# A nanobody against PurS

The target is PurS from Alphaproteobacteria, a subunit of the purine biosynthesis enzyme phosphoribosylformylglycinamidine synthase. The site consists mostly of β-strands, with part of a helix and some loop residues alongside.

Target sequence: MTIDVIIDIFPKKEVLNPETEAVKKTLSNLGYKNIDELVLSKQIKLSFKNLNEEDCIYQSKLMCDQILVNTNIQDYEISLLKKD

Starting nanobody, 125 residues: QVQLQESGGGLVQAGGSLRLSCAASGRTSSLVAMGWFRQAPGKEREFVATINLRVGRTYYTDSVKGRFTISRDNAKNTVYLQMNSLKPDDTAVYYCAANPSKIITVGRLSSYDYWGQGTQVTVSS

All structures and changes in binding described here are computed predictions, not laboratory measurements. Residues are numbered sequentially along each chain, with no antibody numbering scheme. Each step mutates the current lead, meaning the best nanobody so far.

## The CDR2 and CDR3 contacts

Step 1. What do R54K, K102S, I103S and V106P do together?

Result: The variant scores far below the starting design, which remains the current lead. It cannot be placed reliably on the target, so its contacts are unknown. In the lead, Lys102 forms a salt bridge with target Asp75, and Ile103 nestles against target Ile57, Lys61 and Ile78. Serine is unlikely to fill either role, but no single mutation can be blamed.

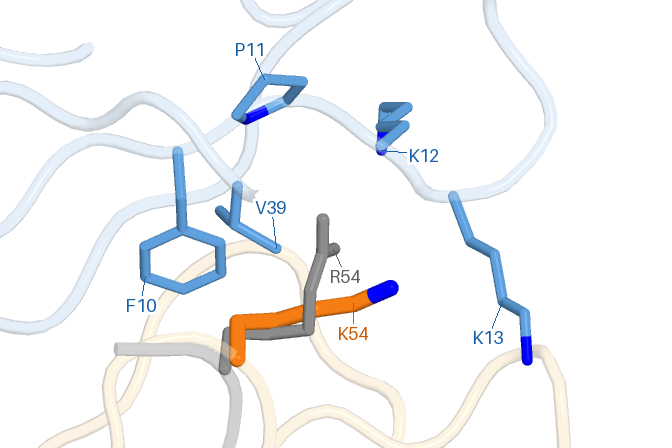
R54K near target Phe10, Pro11 and Lys13, with the old side chain gray, the new one orange and target residues blue. Dashes in these pictures mark polar contacts in a single prediction; the text counts only contacts that most of the models share.

Step 2. How does V106I fare?

Result: It ranks about level with the lead and is not kept. Like valine, isoleucine touches target Leu81. It adds contact with target Ser79 and a backbone hydrogen bond to Leu80, without a predicted benefit.

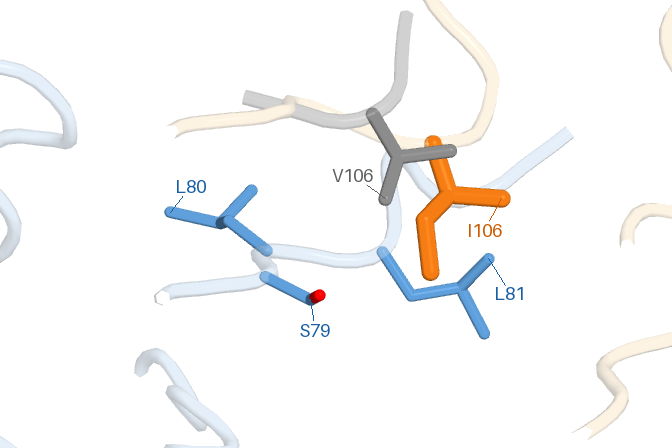
V106I beside target Ser79, Leu80 and Leu81.

Step 3. What if R54Y, R57K and I104L accompany V106I?

Result: This is a poorer predicted binder and is dropped. Binder Tyr54 preserves arginine's contacts, but Lys57 loses the salt bridge to target Asp8. Binder Leu104 gives up contact with target Glu77 and gains a backbone hydrogen bond to Leu80. The missing salt bridge is one plausible cause.

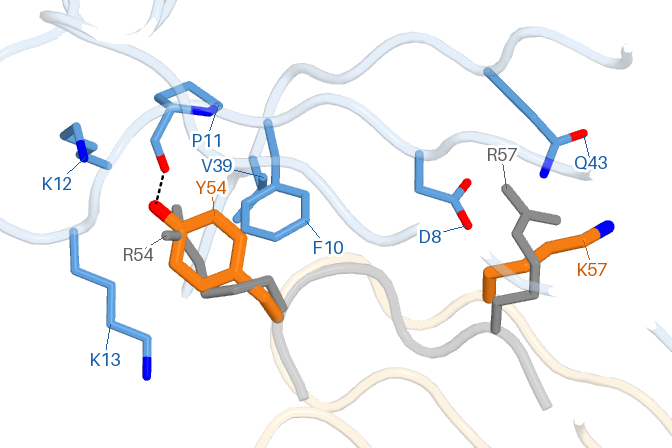
R54Y and R57K near target Asp8, Phe10, Lys13 and Gln43.

## Around the target's Glu77 and Ser79

Step 4. What does A33Y do in CDR1?

Result: Predicted binding is essentially unchanged, so alanine stays. Alanine only grazes target Glu77, whereas the longer tyrosine hydrogen-bonds to target Ser79. The contacts do not explain why this brings no gain.

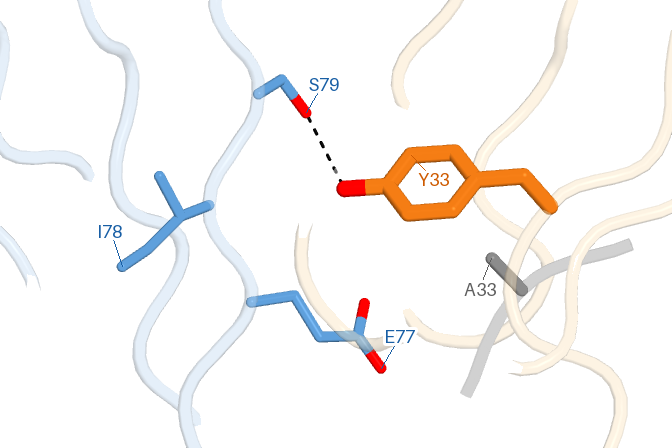
A33Y beside target Glu77, Ile78 and Ser79.

Step 5. How does Y59R compare?

Result: It scores about the same and is set aside. Tyrosine lies against target Ile6, Ser79 and Leu81; arginine instead makes a salt bridge to Asp8 and a hydrogen bond to Ser79. The lost hydrophobic contacts may offset these, as may a lost backbone bond between binder Lys102 and target Ile78.

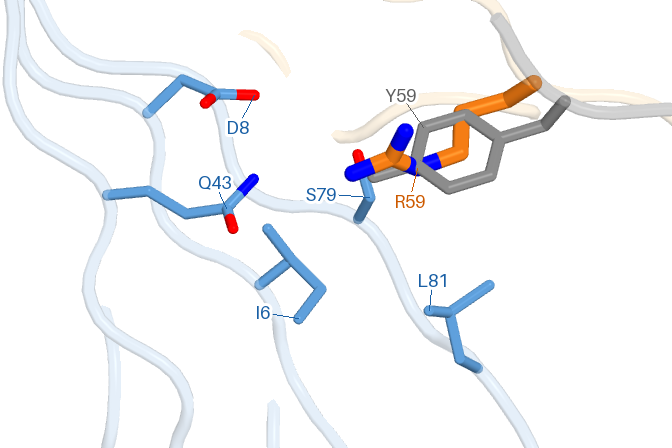
Y59R among target Ile6, Asp8, Ser79 and Leu81.

Step 6. What follows from N52R?

Result: A large predicted gain makes this the current lead. Asparagine hydrogen-bonds to target Glu77. Arginine forms a salt bridge with that glutamate and also hydrogen-bonds to target Ser79 and the Ile78 backbone. Its length and positively charged tip, rich in hydrogen-bond donors, probably let it engage three consecutive strand residues at once.

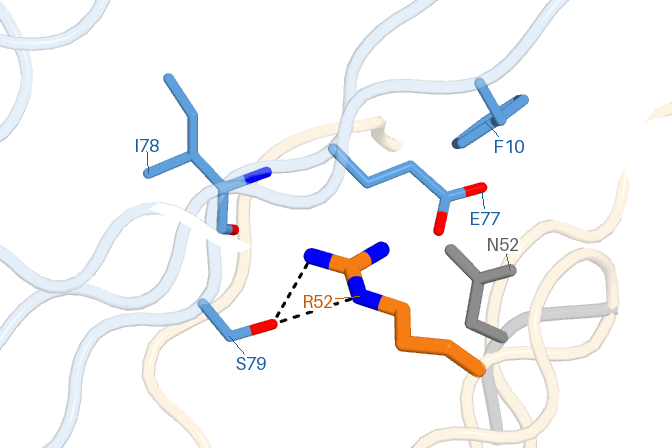
N52R beside target Glu77, Ile78 and Ser79.

## CDR3 between strand and helix

Step 7. What do N99G, T105S, G107Q and L109A do as a set?

Result: They are predicted to boost binding, and all four join N52R in the current lead. Where glycine has no lasting contact, binder Gln107 meets target Leu81 and hydrogen-bonds to the Lys82 backbone. Binder Ser105 loses threonine's hydrogen bond to target Glu53, while positions 99 and 109 make no stable contact before or after. The credit belongs to the set.

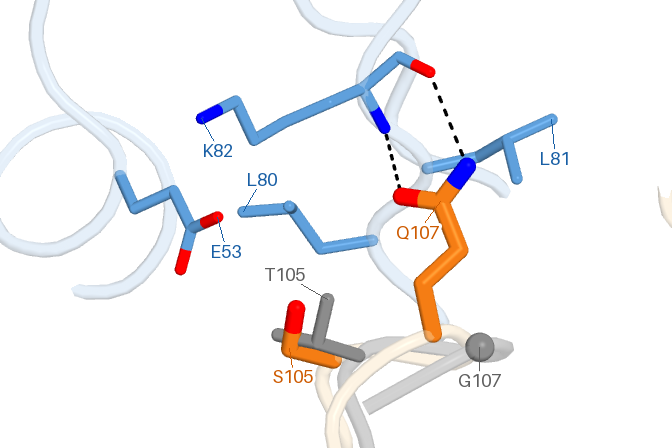
T105S and G107Q near target Glu53, Leu80, Leu81 and Lys82.

Step 8. How do V55M, I104T, S105N and V106Y fare?

Result: The variant ranks far lower and is discarded. Binder Thr104 and Tyr106 both lose backbone hydrogen bonds to target Leu80, and binder Met55 loses touch with target Asp8. Binder Asn105 gains a hydrogen bond to target Glu53, but looser pairing of CDR3 with the target strand may outweigh it.

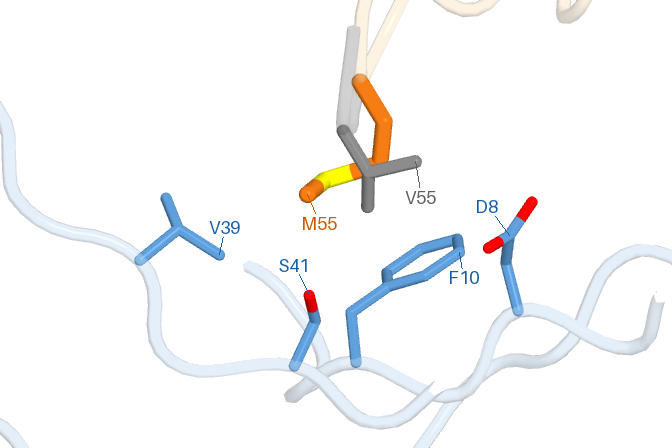
V55M near target Asp8, Phe10, Val39 and Ser41.

Step 9. What is the effect of R108N?

Result: The ranking hardly moves, and arginine stays. Asparagine gives up a salt bridge to target Glu53 but also removes a positive charge near target Lys82. The lost attraction and relieved repulsion may cancel.

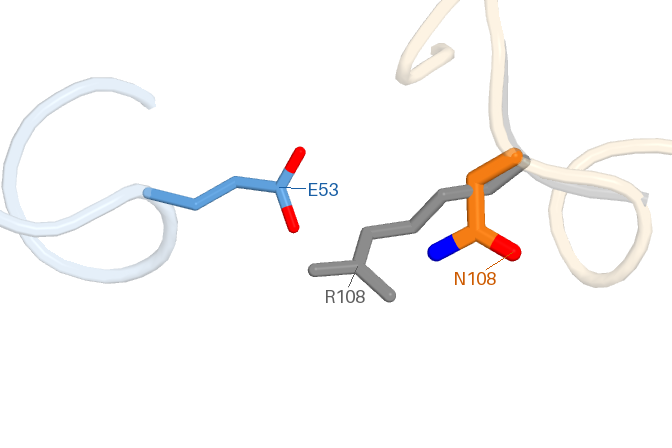
R108N beside target Glu53.

## The sheet face and the paired strand

Step 10. What happens with R52I, R57K, Y59F and Q107F?

Result: The predicted loss is large, and the lead stands. No dependable model of the complex emerges. On chemical grounds, isoleucine cannot reproduce binder Arg52's salt bridge to target Glu77 or its side-chain hydrogen bonds, though the other mutations may contribute.

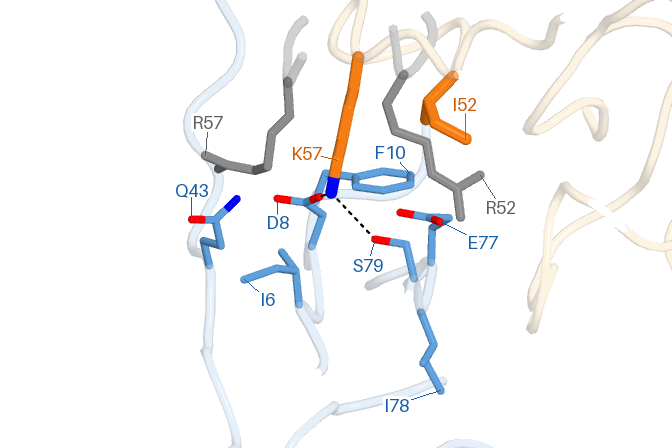
R57K and R52I near target Asp8, Gln43, Glu77 and Ser79.

Step 11. What does S105G change?

Result: It scores on a par with the lead and is not adopted. Serine only brushes target Glu53 and Leu80, so removing its side chain probably sacrifices little.

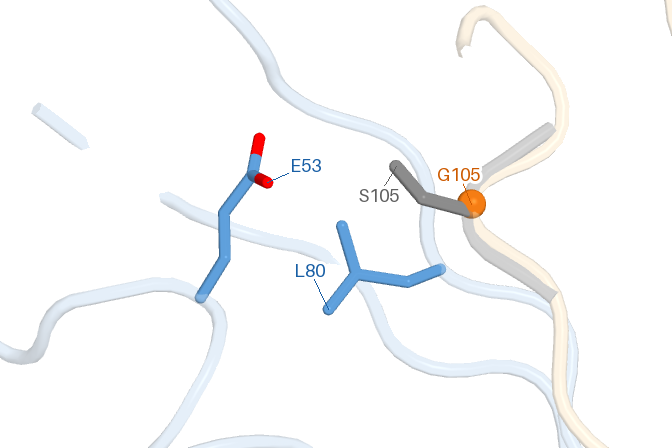
S105G near target Glu53 and Leu80.

Step 12. How does the combination of V32H, R54K, V55Y and Q107W rank?

Result: It ranks lower and is dropped. Binder His32 and Tyr55 gain hydrogen bonds to target Glu77 and Ser41, respectively, and binder Trp107 spreads over target Glu53 and Leu80 through Lys82. However, binder Lys54 lacks arginine's salt bridge to target Glu37, and Tyr55 loses valine's contact with target Phe10. These losses may outweigh the additions.

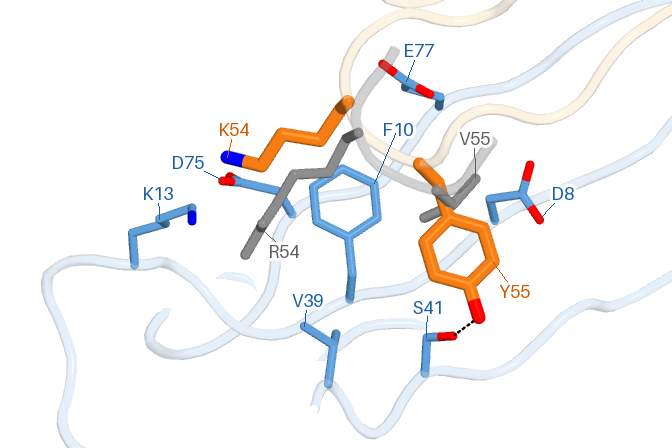
R54K and V55Y near target Asp8, Phe10, Ser41 and Glu77.

Step 13. What comes of V32H, K102Y, S105L and V106M?

Result: This is a far poorer predicted binder, so none is kept. Binder Tyr102 retains the backbone bond to target Ile78 but loses lysine's contacts with Tyr76 and Glu77. Binder Gln107 also loses its bond to target Lys82. The other three mutated residues all gain contacts, leaving the size of the drop only partly explained.

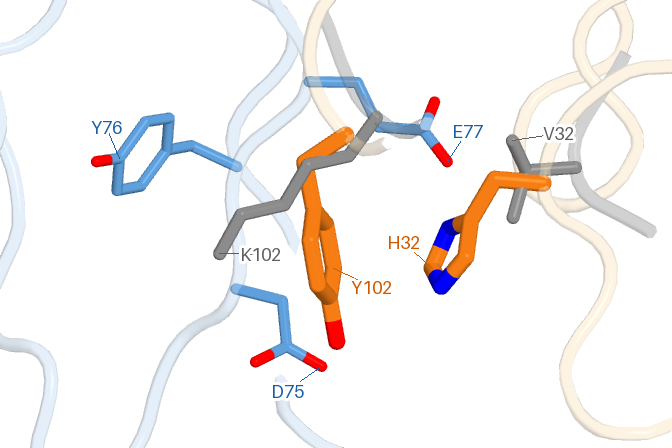
K102Y and V32H beside target Asp75, Tyr76 and Glu77.

Step 14. What if CDR2 takes R52K, R54W, V55N and R57V?

Result: The variant scores far below the lead and is discarded. Its position on the target is uncertain. The three replaced arginines form salt bridges with target Glu77, Glu37 and Asp8 in the lead, so a poorer match to these acidic residues is a reasonable inference.

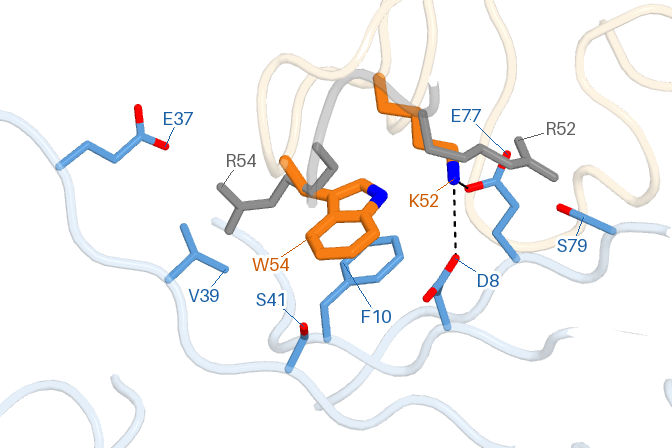
R54W and R52K near target Phe10, Glu37, Glu77 and Ser79.

Step 15. What does R57L do alone?

Result: It is predicted to diminish binding, and arginine stays. Leucine is shorter and uncharged, forms no salt bridge to target Asp8 and scarcely reaches Gln43. Binder Tyr59 also loses contact with target Ile6. Since lysine misses the same bridge in step 3, arginine's reach and shape probably matter along with its charge.

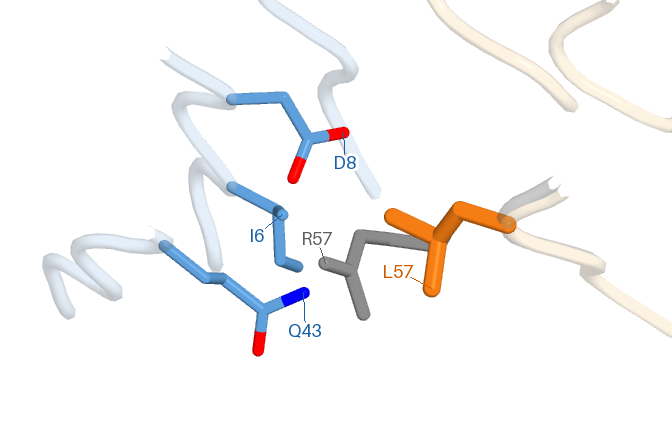
R57L near target Ile6, Asp8 and Gln43.

Step 16. How does I104F compare?

Result: It brings a predicted loss and is not kept. The backbone hydrogen bonds to target Ile78 and Leu80 persist, but contact with Ser79 disappears. Branched isoleucine seems to fit this strand better than a broad aromatic ring.

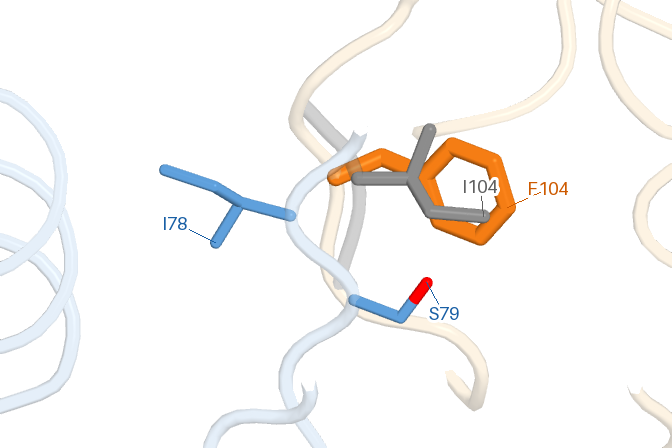
I104F beside target Ile78 and Ser79.

## Along the target strand from Glu77 to Lys82

Step 17. What do R52N, S105V, Q107G and A109L do together?

Result: The variant ranks far lower, leaving the lead in place. Binder Asn52 hydrogen-bonds to target Glu77 but lacks the salt bridge and the bonds to Ile78 and Ser79. Binder Gly107 loses hold of target Leu81 and Lys82. Given step 6, the reversal at binder position 52 is probably a major cause.

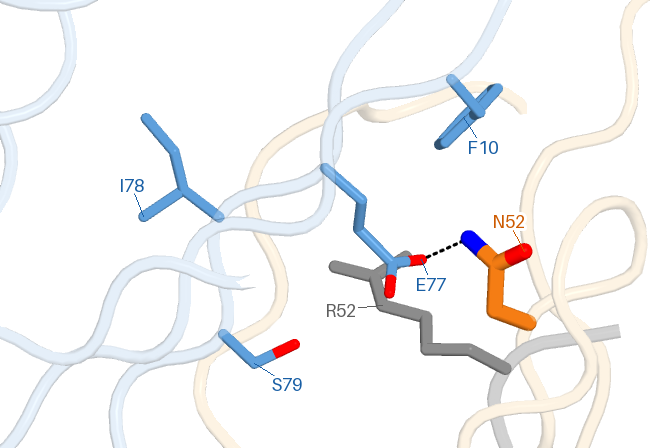
R52N beside target Glu77, Ile78 and Ser79.

Step 18. What about Q107G by itself?

Result: Predicted binding is about the same, and glutamine stays. The contacts with target Leu81 and Lys82 vanish, while binder Tyr59 picks up Leu81, perhaps compensating. This argues against binder position 107 alone explaining either step 7 or step 17.

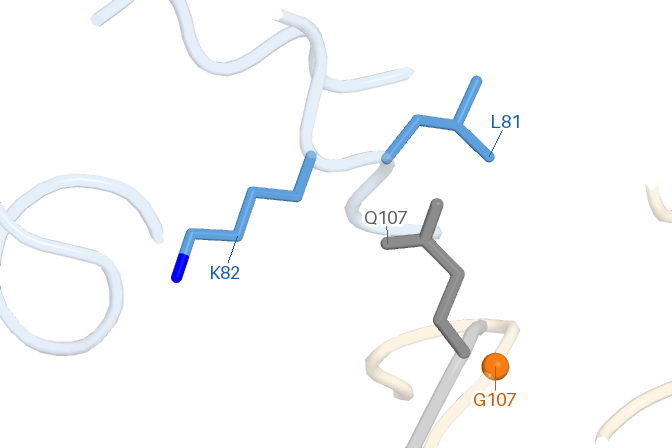
Q107G near target Leu81 and Lys82.

Step 19. How does Q107E fare?

Result: It ranks alongside the lead and is not adopted. Despite the positive charge of target Lys82, glutamate finds no lasting partner and loses glutamine's contacts. Binder Tyr59 again meets target Leu81.

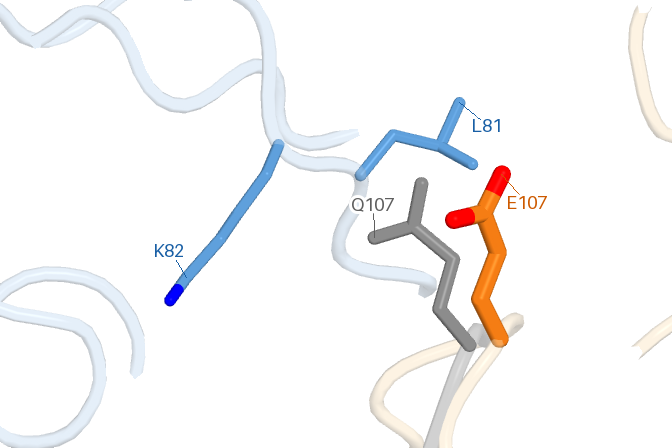
Q107E near target Leu81 and Lys82.

## The whole interface

The best design is the lead from step 7, carrying N52R, N99G, T105S, G107Q and L109A. It scores far above the starting nanobody, and its interface is modelled with confidence.

Final sequence: QVQLQESGGGLVQAGGSLRLSCAASGRTSSLVAMGWFRQAPGKEREFVATIRLRVGRTYYTDSVKGRFTISRDNAKNTVYLQMNSLKPDDTAVYYCAAGPSKIISVQRASSYDYWGQGTQVTVSS

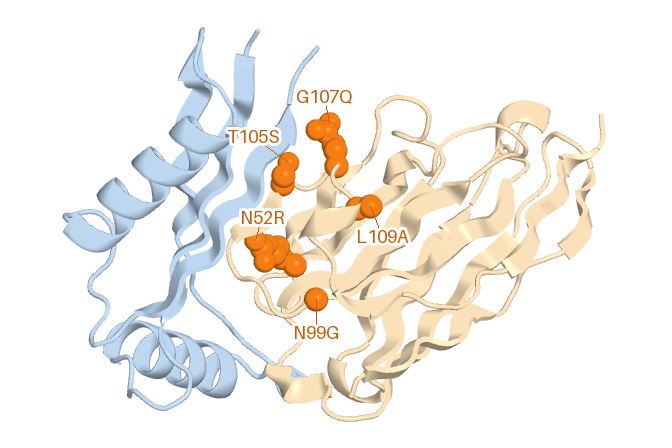
The final complex, with the target pale blue, the binder pale orange and side chains that differ from the start as orange spheres.

The predictions favor CDR2 arginines facing the target's acidic residues. The strongest case is binder Arg52, which spans target Glu77, Ile78 and Ser79, followed by binder Arg57 at target Asp8. Binder Arg54 and Val55, both against target Phe10, also appear worth keeping, though they are changed only in combinations.

In CDR3, the predictions favor backbone pairing of binder positions 102, 104 and 106 with target Ile78 and Leu80. Branched hydrophobic side chains accompany it: binder Ile103 against the target helix, Ile104 along the strand, and valine or isoleucine at 106. Binder positions 33, 59, 105, 107 and 108 tolerate the single mutations tried, without a predicted gain.

The predictions argue against replacing binder Arg52 or Arg57, placing phenylalanine at 104, or accepting extra side-chain contacts at the expense of the CDR2 salt bridges or the CDR3 backbone pairing.